# Substitutions in a minibinder against a Fido domain-containing protein

The target is a Fido domain-containing protein from the Terrabacteria group.

Target sequence: MFLRFGGDVYPSLEEKAANLLYFIIKDHPYTDGCKRIAASLFLEFLARNNALYKDGVKIISDGALVAITLMIAESRAEEKEIMVKLVMNFLAM

Starting binder sequence: ESKFEKAFTRLLDVVKSKAGTKKAELASDFEEIAFAMYNLVEENKDEKIADMLAEKLESMIKALEQ

This is the structural model for those sequences.
Amino acid sequence: MFLRFGGDVYPSLEEKAANLLYFIIKDHPYTDGCKRIAASLFLEFLARNNALYKDGVKIISDGALVAITLMIAESRAEEKEIMVKLVMNFLAM
Amino acid sequence: ESKFEKAFTRLLDVVKSKAGTKKAELASDFEEIAFAMYNLVEENKDEKIADMLAEKLESMIKALEQ
Repeated sequence: MFLRFGGDVYPSLEEKAANLLYFIIKDHPYTDGCKRIAASLFLEFLARNNALYKDGVKIISDGALVAITLMIAESRAEEKEIMVKLVMNFLAM
Repeated sequence: ESKFEKAFTRLLDVVKSKAGTKKAELASDFEEIAFAMYNLVEENKDEKIADMLAEKLESMIKALEQ
């Protein structure tokens, strides 16, 4: 039954990357170094999957990524879906 | 005009006002995020999402005006 509706239930690359960023930051909310590590792991994940650049343009500037990590760190748990969607929106642009 | 649209317009005005100042780079970073928020609001058309993102925009404005 499950598989006949399009096969595997795997998150998209964009969803995986956004969740990676979100959860690393939320697991370490009080450490500024962890925000930089989270951003670096996020970018490395994208680079390894050939998703860091679109048409030769980086999908998100370093400064914007830092600002988003701060926004995620300060967000409430009920805002998770919106934070993940915001990160995914960058990746789909 | 919604809360989000008011905050978005206000953010863009504040960003323009920071050109040539020490906050120009931060303002540019916030503008990049604001356009991603705009796209998300347009795609979802959900007032709850728009209201939450408007709060984030207002926080960005506050940070730029410090």

All structures here are predicted, and the binding outcomes are computed from them rather than measured.

## The binder's helices and a loop

Is the A63D variant going to bind the target worse? No, it is predicted to bind better. Binder position 63 lies in helix 3 and makes no lasting contact with the target as either alanine or aspartate, so the contacts do not explain the gain. A63D joins the baseline, the best design so far, on which each new step is built.

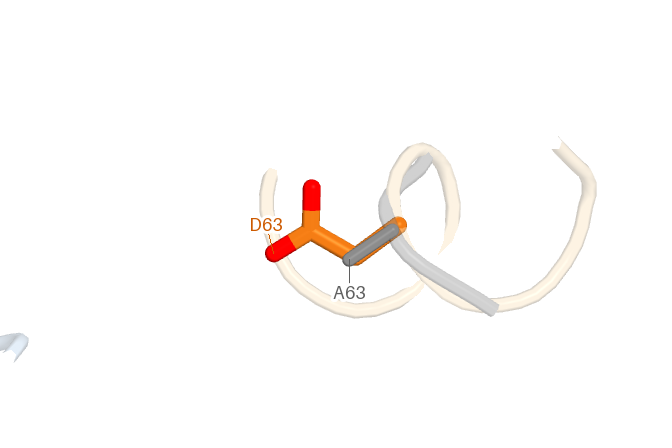
Close-up of A63D, with the old side chain gray and the new one orange; target residues, blue in close-ups, are too distant to appear here. Throughout, dashed lines are the polar contacts of just the one model drawn; a bond that most other predictions lack is treated as absent in the text.

In which direction does binding move with M37G and L40I together? In neither, by prediction, and the baseline stays. In binder helix 2, M37 rests against target M71 and L86, whereas glycine only grazes L86. I40 keeps the leucine's contacts with target K85 and L86. New contacts may offset the missing methionine: binder I33 reaches target M71, while binder A36 touches target N89 and binder N39 hydrogen-bonds to it.

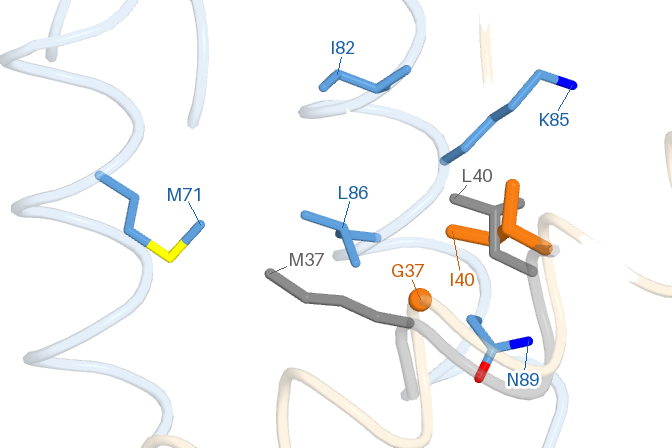
M37G and L40I beside target M71, I82, K85, L86 and N89.

What is the expected effect of G20S and D51N on binding? Essentially none, and neither is kept. Binder position 20 is in a loop and position 51 in helix 3. Neither engages the target steadily before or after, which fits the level result.

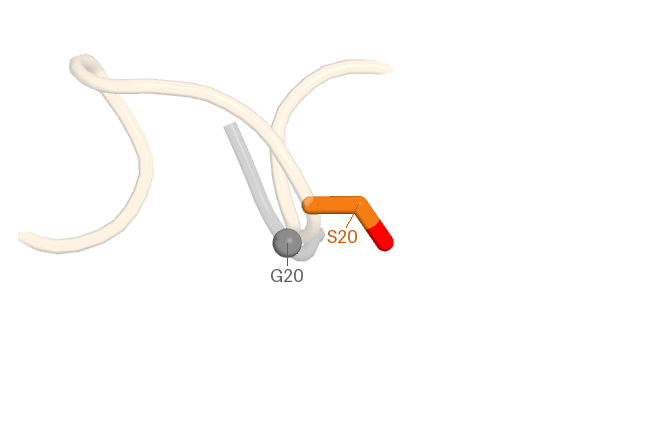
G20S, with no target residue near enough to be drawn.

## Packing along the target's helices

Is it true that I33L boosts affinity for the target? No, predicted affinity falls sharply, and I33 stays. From binder helix 2, this isoleucine nestles among target A64, A67, I68 and F90, while the leucine variant has no reliably predicted binding position. The two side chains match in size and are both hydrophobic, so this patch appears sensitive to where the chain branches.

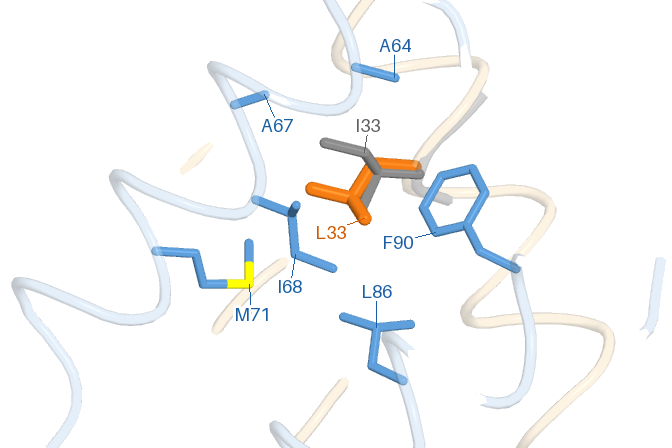
I33L among target A64, A67, I68, M71, L86 and F90.

Might the variant with A36G and N44W bind more poorly? Yes, far poorer binding is expected, and the pair is dropped. In binder helix 2, A36 touches target F90 and N44 hydrogen-bonds to target K85; the variant cannot be placed with confidence. Glycine removes a methyl group and can loosen a helix, while tryptophan adds considerable bulk. Either could be responsible.

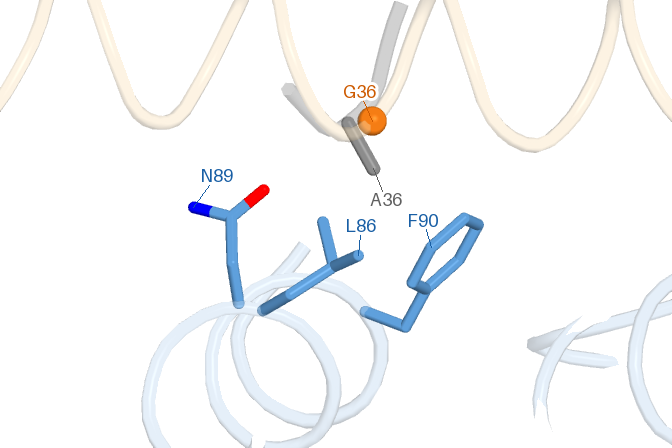
A36G next to target L86, N89 and F90.

Are F30V and I49L going to weaken binding? Yes, the prediction is much worse, so the baseline holds. Binder F30, in helix 2, lies against target A67, and binder I49, in helix 3, against target I82. With both replaced, the arrangement of the complex becomes uncertain. Losing the aromatic ring or reshaping the side chain at 49 may spoil the fit, but this step cannot separate them.

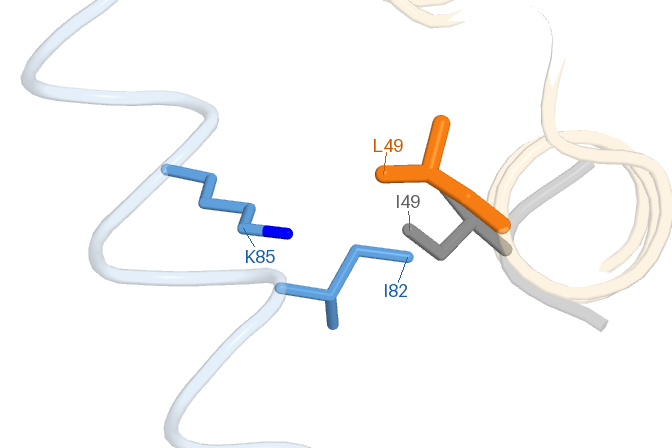
I49L alongside target I82 and K85.

Which way does L40Q shift binding? Steeply downward in the prediction, and leucine remains. Binder L40, in helix 2, leans on target K85 and L86, whereas the glutamine variant finds no convincing placement. A polar amide is probably a poor partner for the target's leucine and the hydrocarbon stem of its lysine.

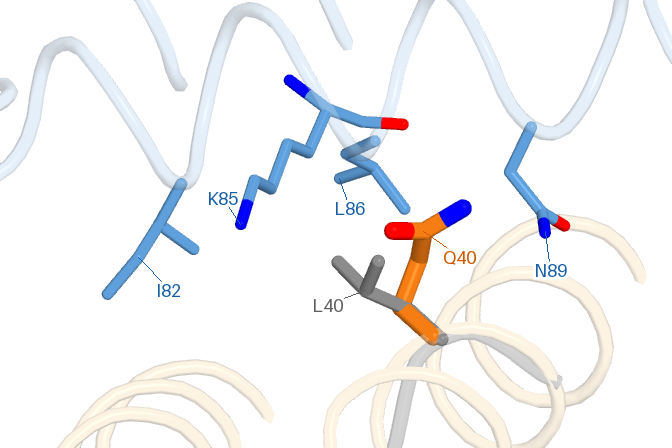
L40Q laid onto the earlier design's pose, with target I82, K85, L86 and N89.

What should E32I and L53V do to binding? They are expected to diminish it greatly, and neither is kept. Binder E32, in helix 2, hydrogen-bonds to the side chain and backbone of target S61 and touches target A64 and F90. Binder L53, in helix 3, meets target I82. No dependable complex emerges for the variant. Isoleucine cannot make those hydrogen bonds and valine has less reach than leucine, but their shares in the loss are unknown.

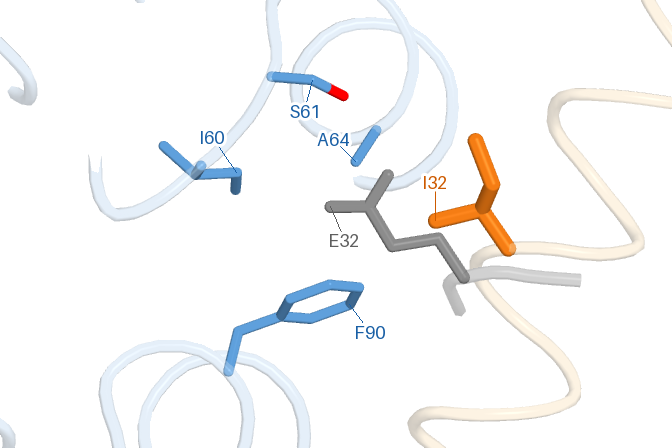
E32I near target I60, S61, A64 and F90.

Would M37Y raise the binder's affinity? No, modelled affinity drops a long way, and M37 stays. The methionine in binder helix 2 fits against target M71 and L86; with tyrosine, the binder's position is unresolved. Since glycine is tolerated here alongside L40I, the likelier trouble is accommodating a rigid ring with a polar tip, more than losing the methionine.

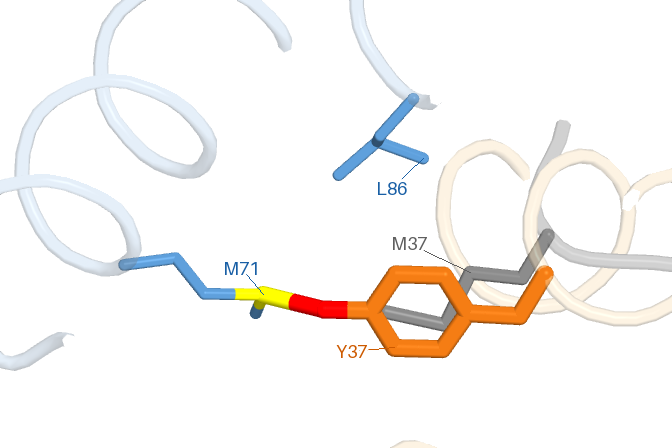
M37Y facing target M71 and L86.

## Around target E79 and S61

Might E43S with M52V make binding poorer? No, this variant is predicted to bind better, and both substitutions enter the baseline. In binder helix 3, M52 touches target I82, while V52 touches both I82 and E79. In helix 2, E43 only brushes target N89, and S43 has no steady partner. The hydrogen bond from binder N44 to target K85 disappears. A compact valine may sit more snugly, but neither substitution is tested alone.

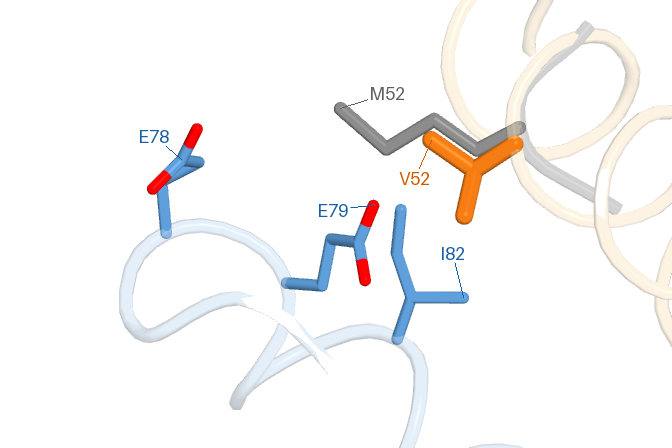
M52V with target E78, E79 and I82.

Is the variant carrying E32N and K56V going to bind worse? Yes, far worse by prediction, and it is set aside. Binder K56, in helix 3, lies along target M71 and forms a salt bridge with target E79, while binder E32 hydrogen-bonds to target S61. The variant has no trustworthy bound arrangement. Valine lacks lysine's reach and charge, and asparagine is shorter than glutamate, so this step alone leaves both under suspicion.

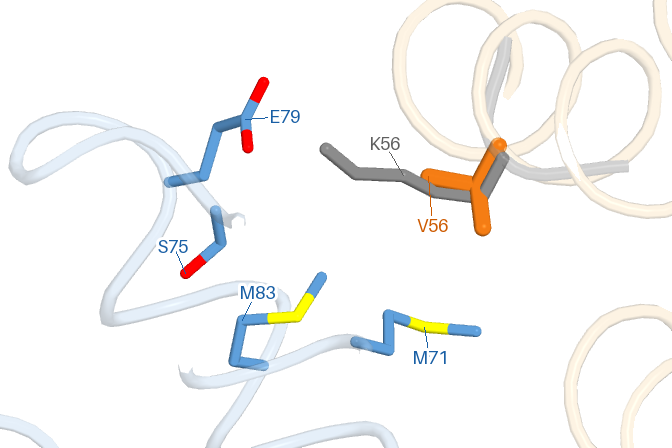
K56V laid onto the earlier design's pose, with target M71, S75, E79 and M83.

For E32N alone, in which direction does binding change? Upward: predicted binding improves, and E32N joins the baseline. Binder N32 keeps its contact with target F90 but gives up target S61 and A64. Binder D29 now hydrogen-bonds to S61, binder A36 gains target N89 and M93, and binder I33 loses target A67. The smaller, neutral residue may let helix 2 settle more favorably. This also points to K56V, alone or in combination, as the source of the previous step's loss.

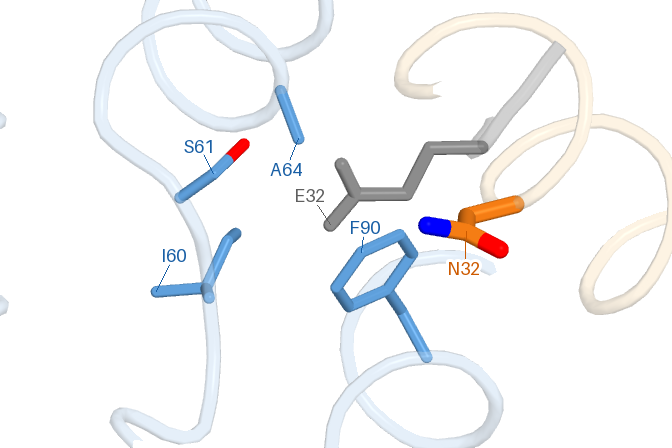
E32N beside target I60, S61, A64 and F90.

What effect is K56E expected to have? It is expected to diminish binding, so K56 stays. The binder's lysine touches target M71 and M83 and pairs with target E79, despite lying near the positive target R76. Glutamate retains only the M71 contact. Binder E55 also loses a salt bridge to R76, though it moves clear of the like-charged E79, and binder M60 parts from M71. Together with K56V, this suggests that a long, positive side chain suits the site.

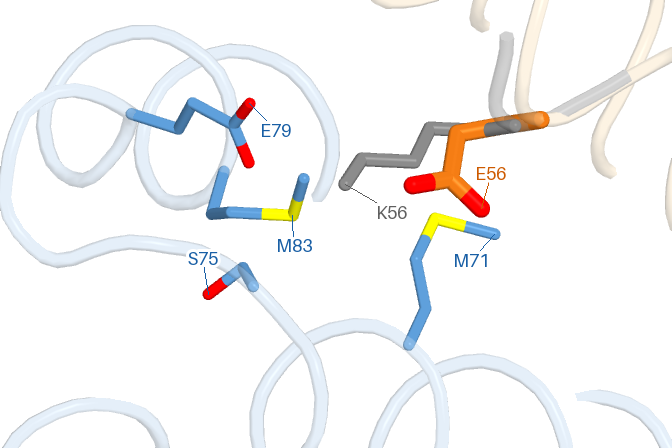
K56E among target M71, S75, E79 and M83.

## Along the target from E79 to M93

Is it true that N39F and K48D boost affinity? No, computed affinity stays level, and the baseline is unchanged. In binder helix 2, N39 only skims target N89 and M93, while phenylalanine settles against M93. In helix 3, position 48 hardly reaches target I82 with either charge. The added hydrophobic contact brings no evident gain in this pairing.

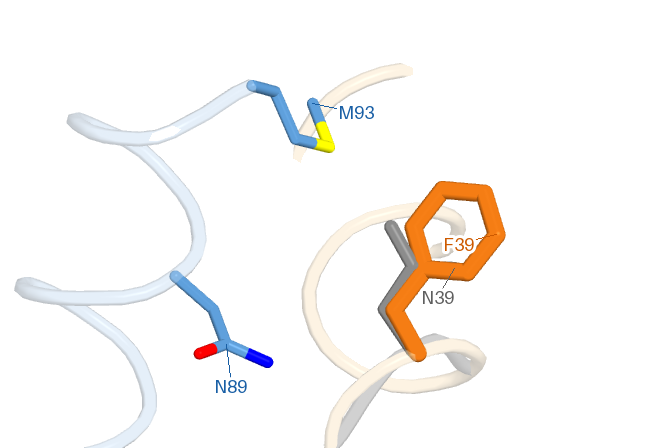
N39F next to target N89 and M93.

Might V52K bind the target more poorly? Yes, poorer binding is expected, and valine stays. In binder helix 3, K52 gains a salt bridge with target E79 but loses the valine's contact with target I82. Binder L40 also separates from target N89, and binder E55 from target R76 and E79. Both methionine and valine reach I82, so that nonpolar contact may be worth more than the new charge pair.

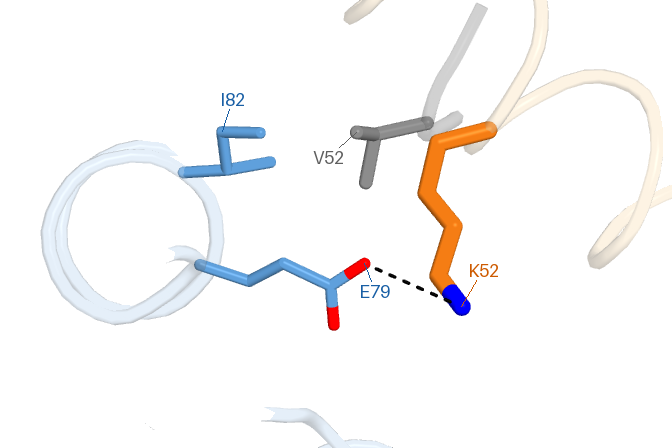
V52K with target E79 and I82.

Are N32M and L40M going to make binding worse? No, it is predicted to be about equal, and neither is carried forward. In binder helix 2, M32 touches target F90 as asparagine does. M40 keeps the leucine's contacts with target K85, L86 and N89 and adds I82. Read beside L40I and L40Q, this suggests that position 40 accepts several shapes provided they are hydrophobic.

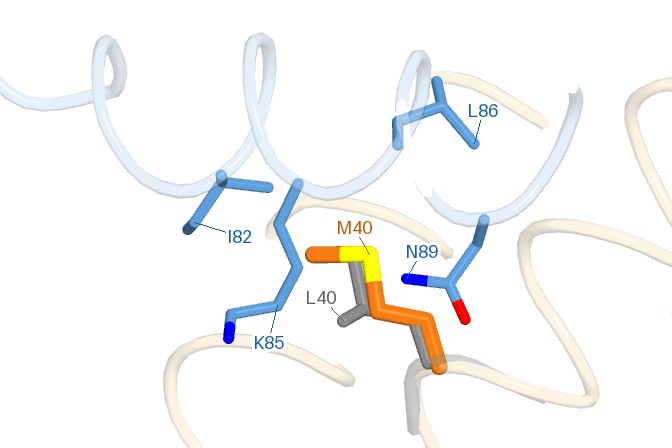
L40M against target I82, K85, L86 and N89.

Which way does binding move with N44E? The prediction shows no clear movement, so N44 stays. In the current baseline, this helix 2 residue again hydrogen-bonds to target K85. Glutamate instead lies against that lysine and forms a salt bridge. One polar interaction replaces another, perhaps with little net benefit because water competes for charged groups.

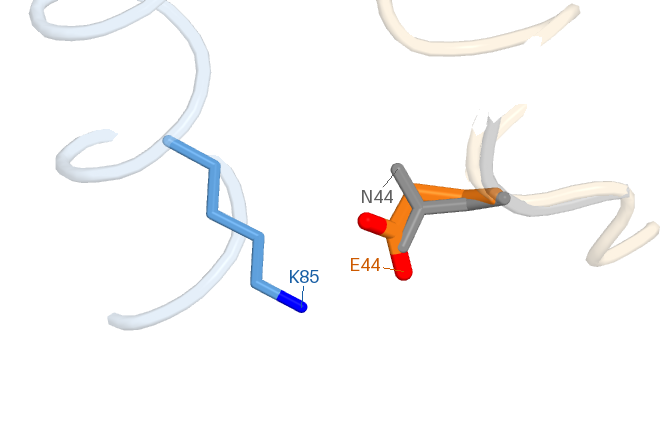
N44E beside target K85.

What is the expected effect of A36M? Weaker binding is predicted, and alanine is retained. Binder A36, in helix 2, touches target N89, F90 and M93; methionine keeps F90 but trades the others for target I68. Binder I33 gains target A67 while losing A64 and F90, and binder N32 also loses F90. Binder N39 picks up a hydrogen bond to N89 and a contact with M93. The larger side chain seems to displace its neighbors from the F90 patch.

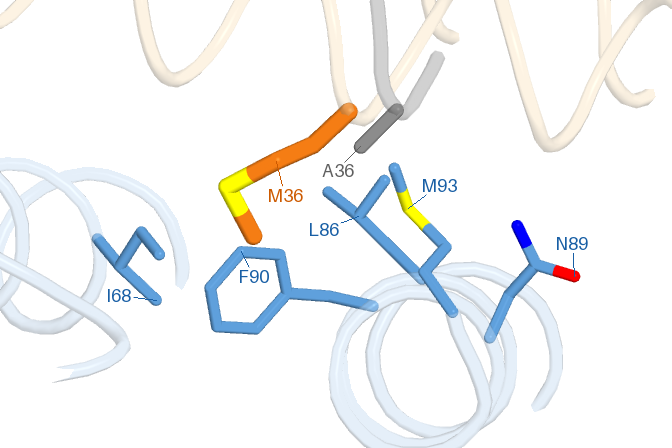
A36M among target I68, L86, N89, F90 and M93.

## The whole interface

The best design carries E32N, E43S, M52V and A63D. It is predicted to bind far better than the starting design, and its interface is modelled with confidence.

Its sequence: ESKFEKAFTRLLDVVKSKAGTKKAELASDFENIAFAMYNLVESNKDEKIADVLAEKLESMIKDLEQ

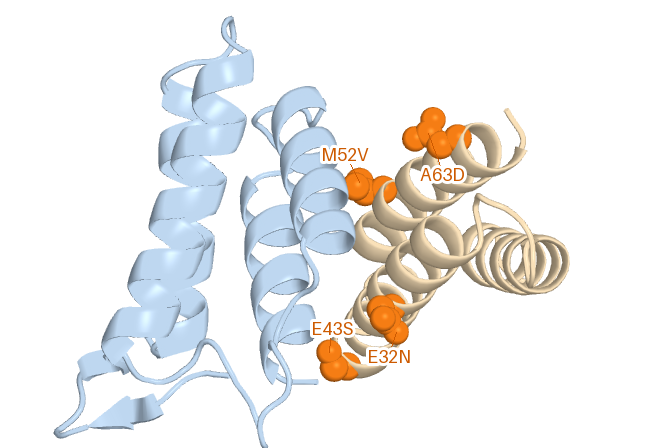
The final complex, with the target pale blue, the binder pale orange and side chains that differ from the start as orange spheres.

The predictions favor a closely fitted hydrophobic face on binder helix 2. That means isoleucine at 33 against target A64, I68 and F90, a small alanine at 36 beside F90, and a nonpolar residue at 40 against target K85 and L86. Methionine suits position 37, although glycine passes when paired with L40I. Asparagine is preferred to glutamate at 32, with binder D29 supplying the hydrogen bond to target S61.

On binder helix 3, they favor a nonpolar residue at 52 that reaches target I82, and lysine at 56 to lie along target M71 and pair with E79. Binder F30, I49 and L53 also supply packing and seem worth keeping, though they are changed only in paired substitutions. Aspartate at 63 is favored for reasons the contacts do not show.

The predictions argue against leucine at 33, bulk at 36, tyrosine at 37, a polar residue at 40, lysine at 52 and loss of the positive charge at 56. An added salt bridge or hydrophobic contact does not by itself promise better predicted binding, especially when it costs existing packing.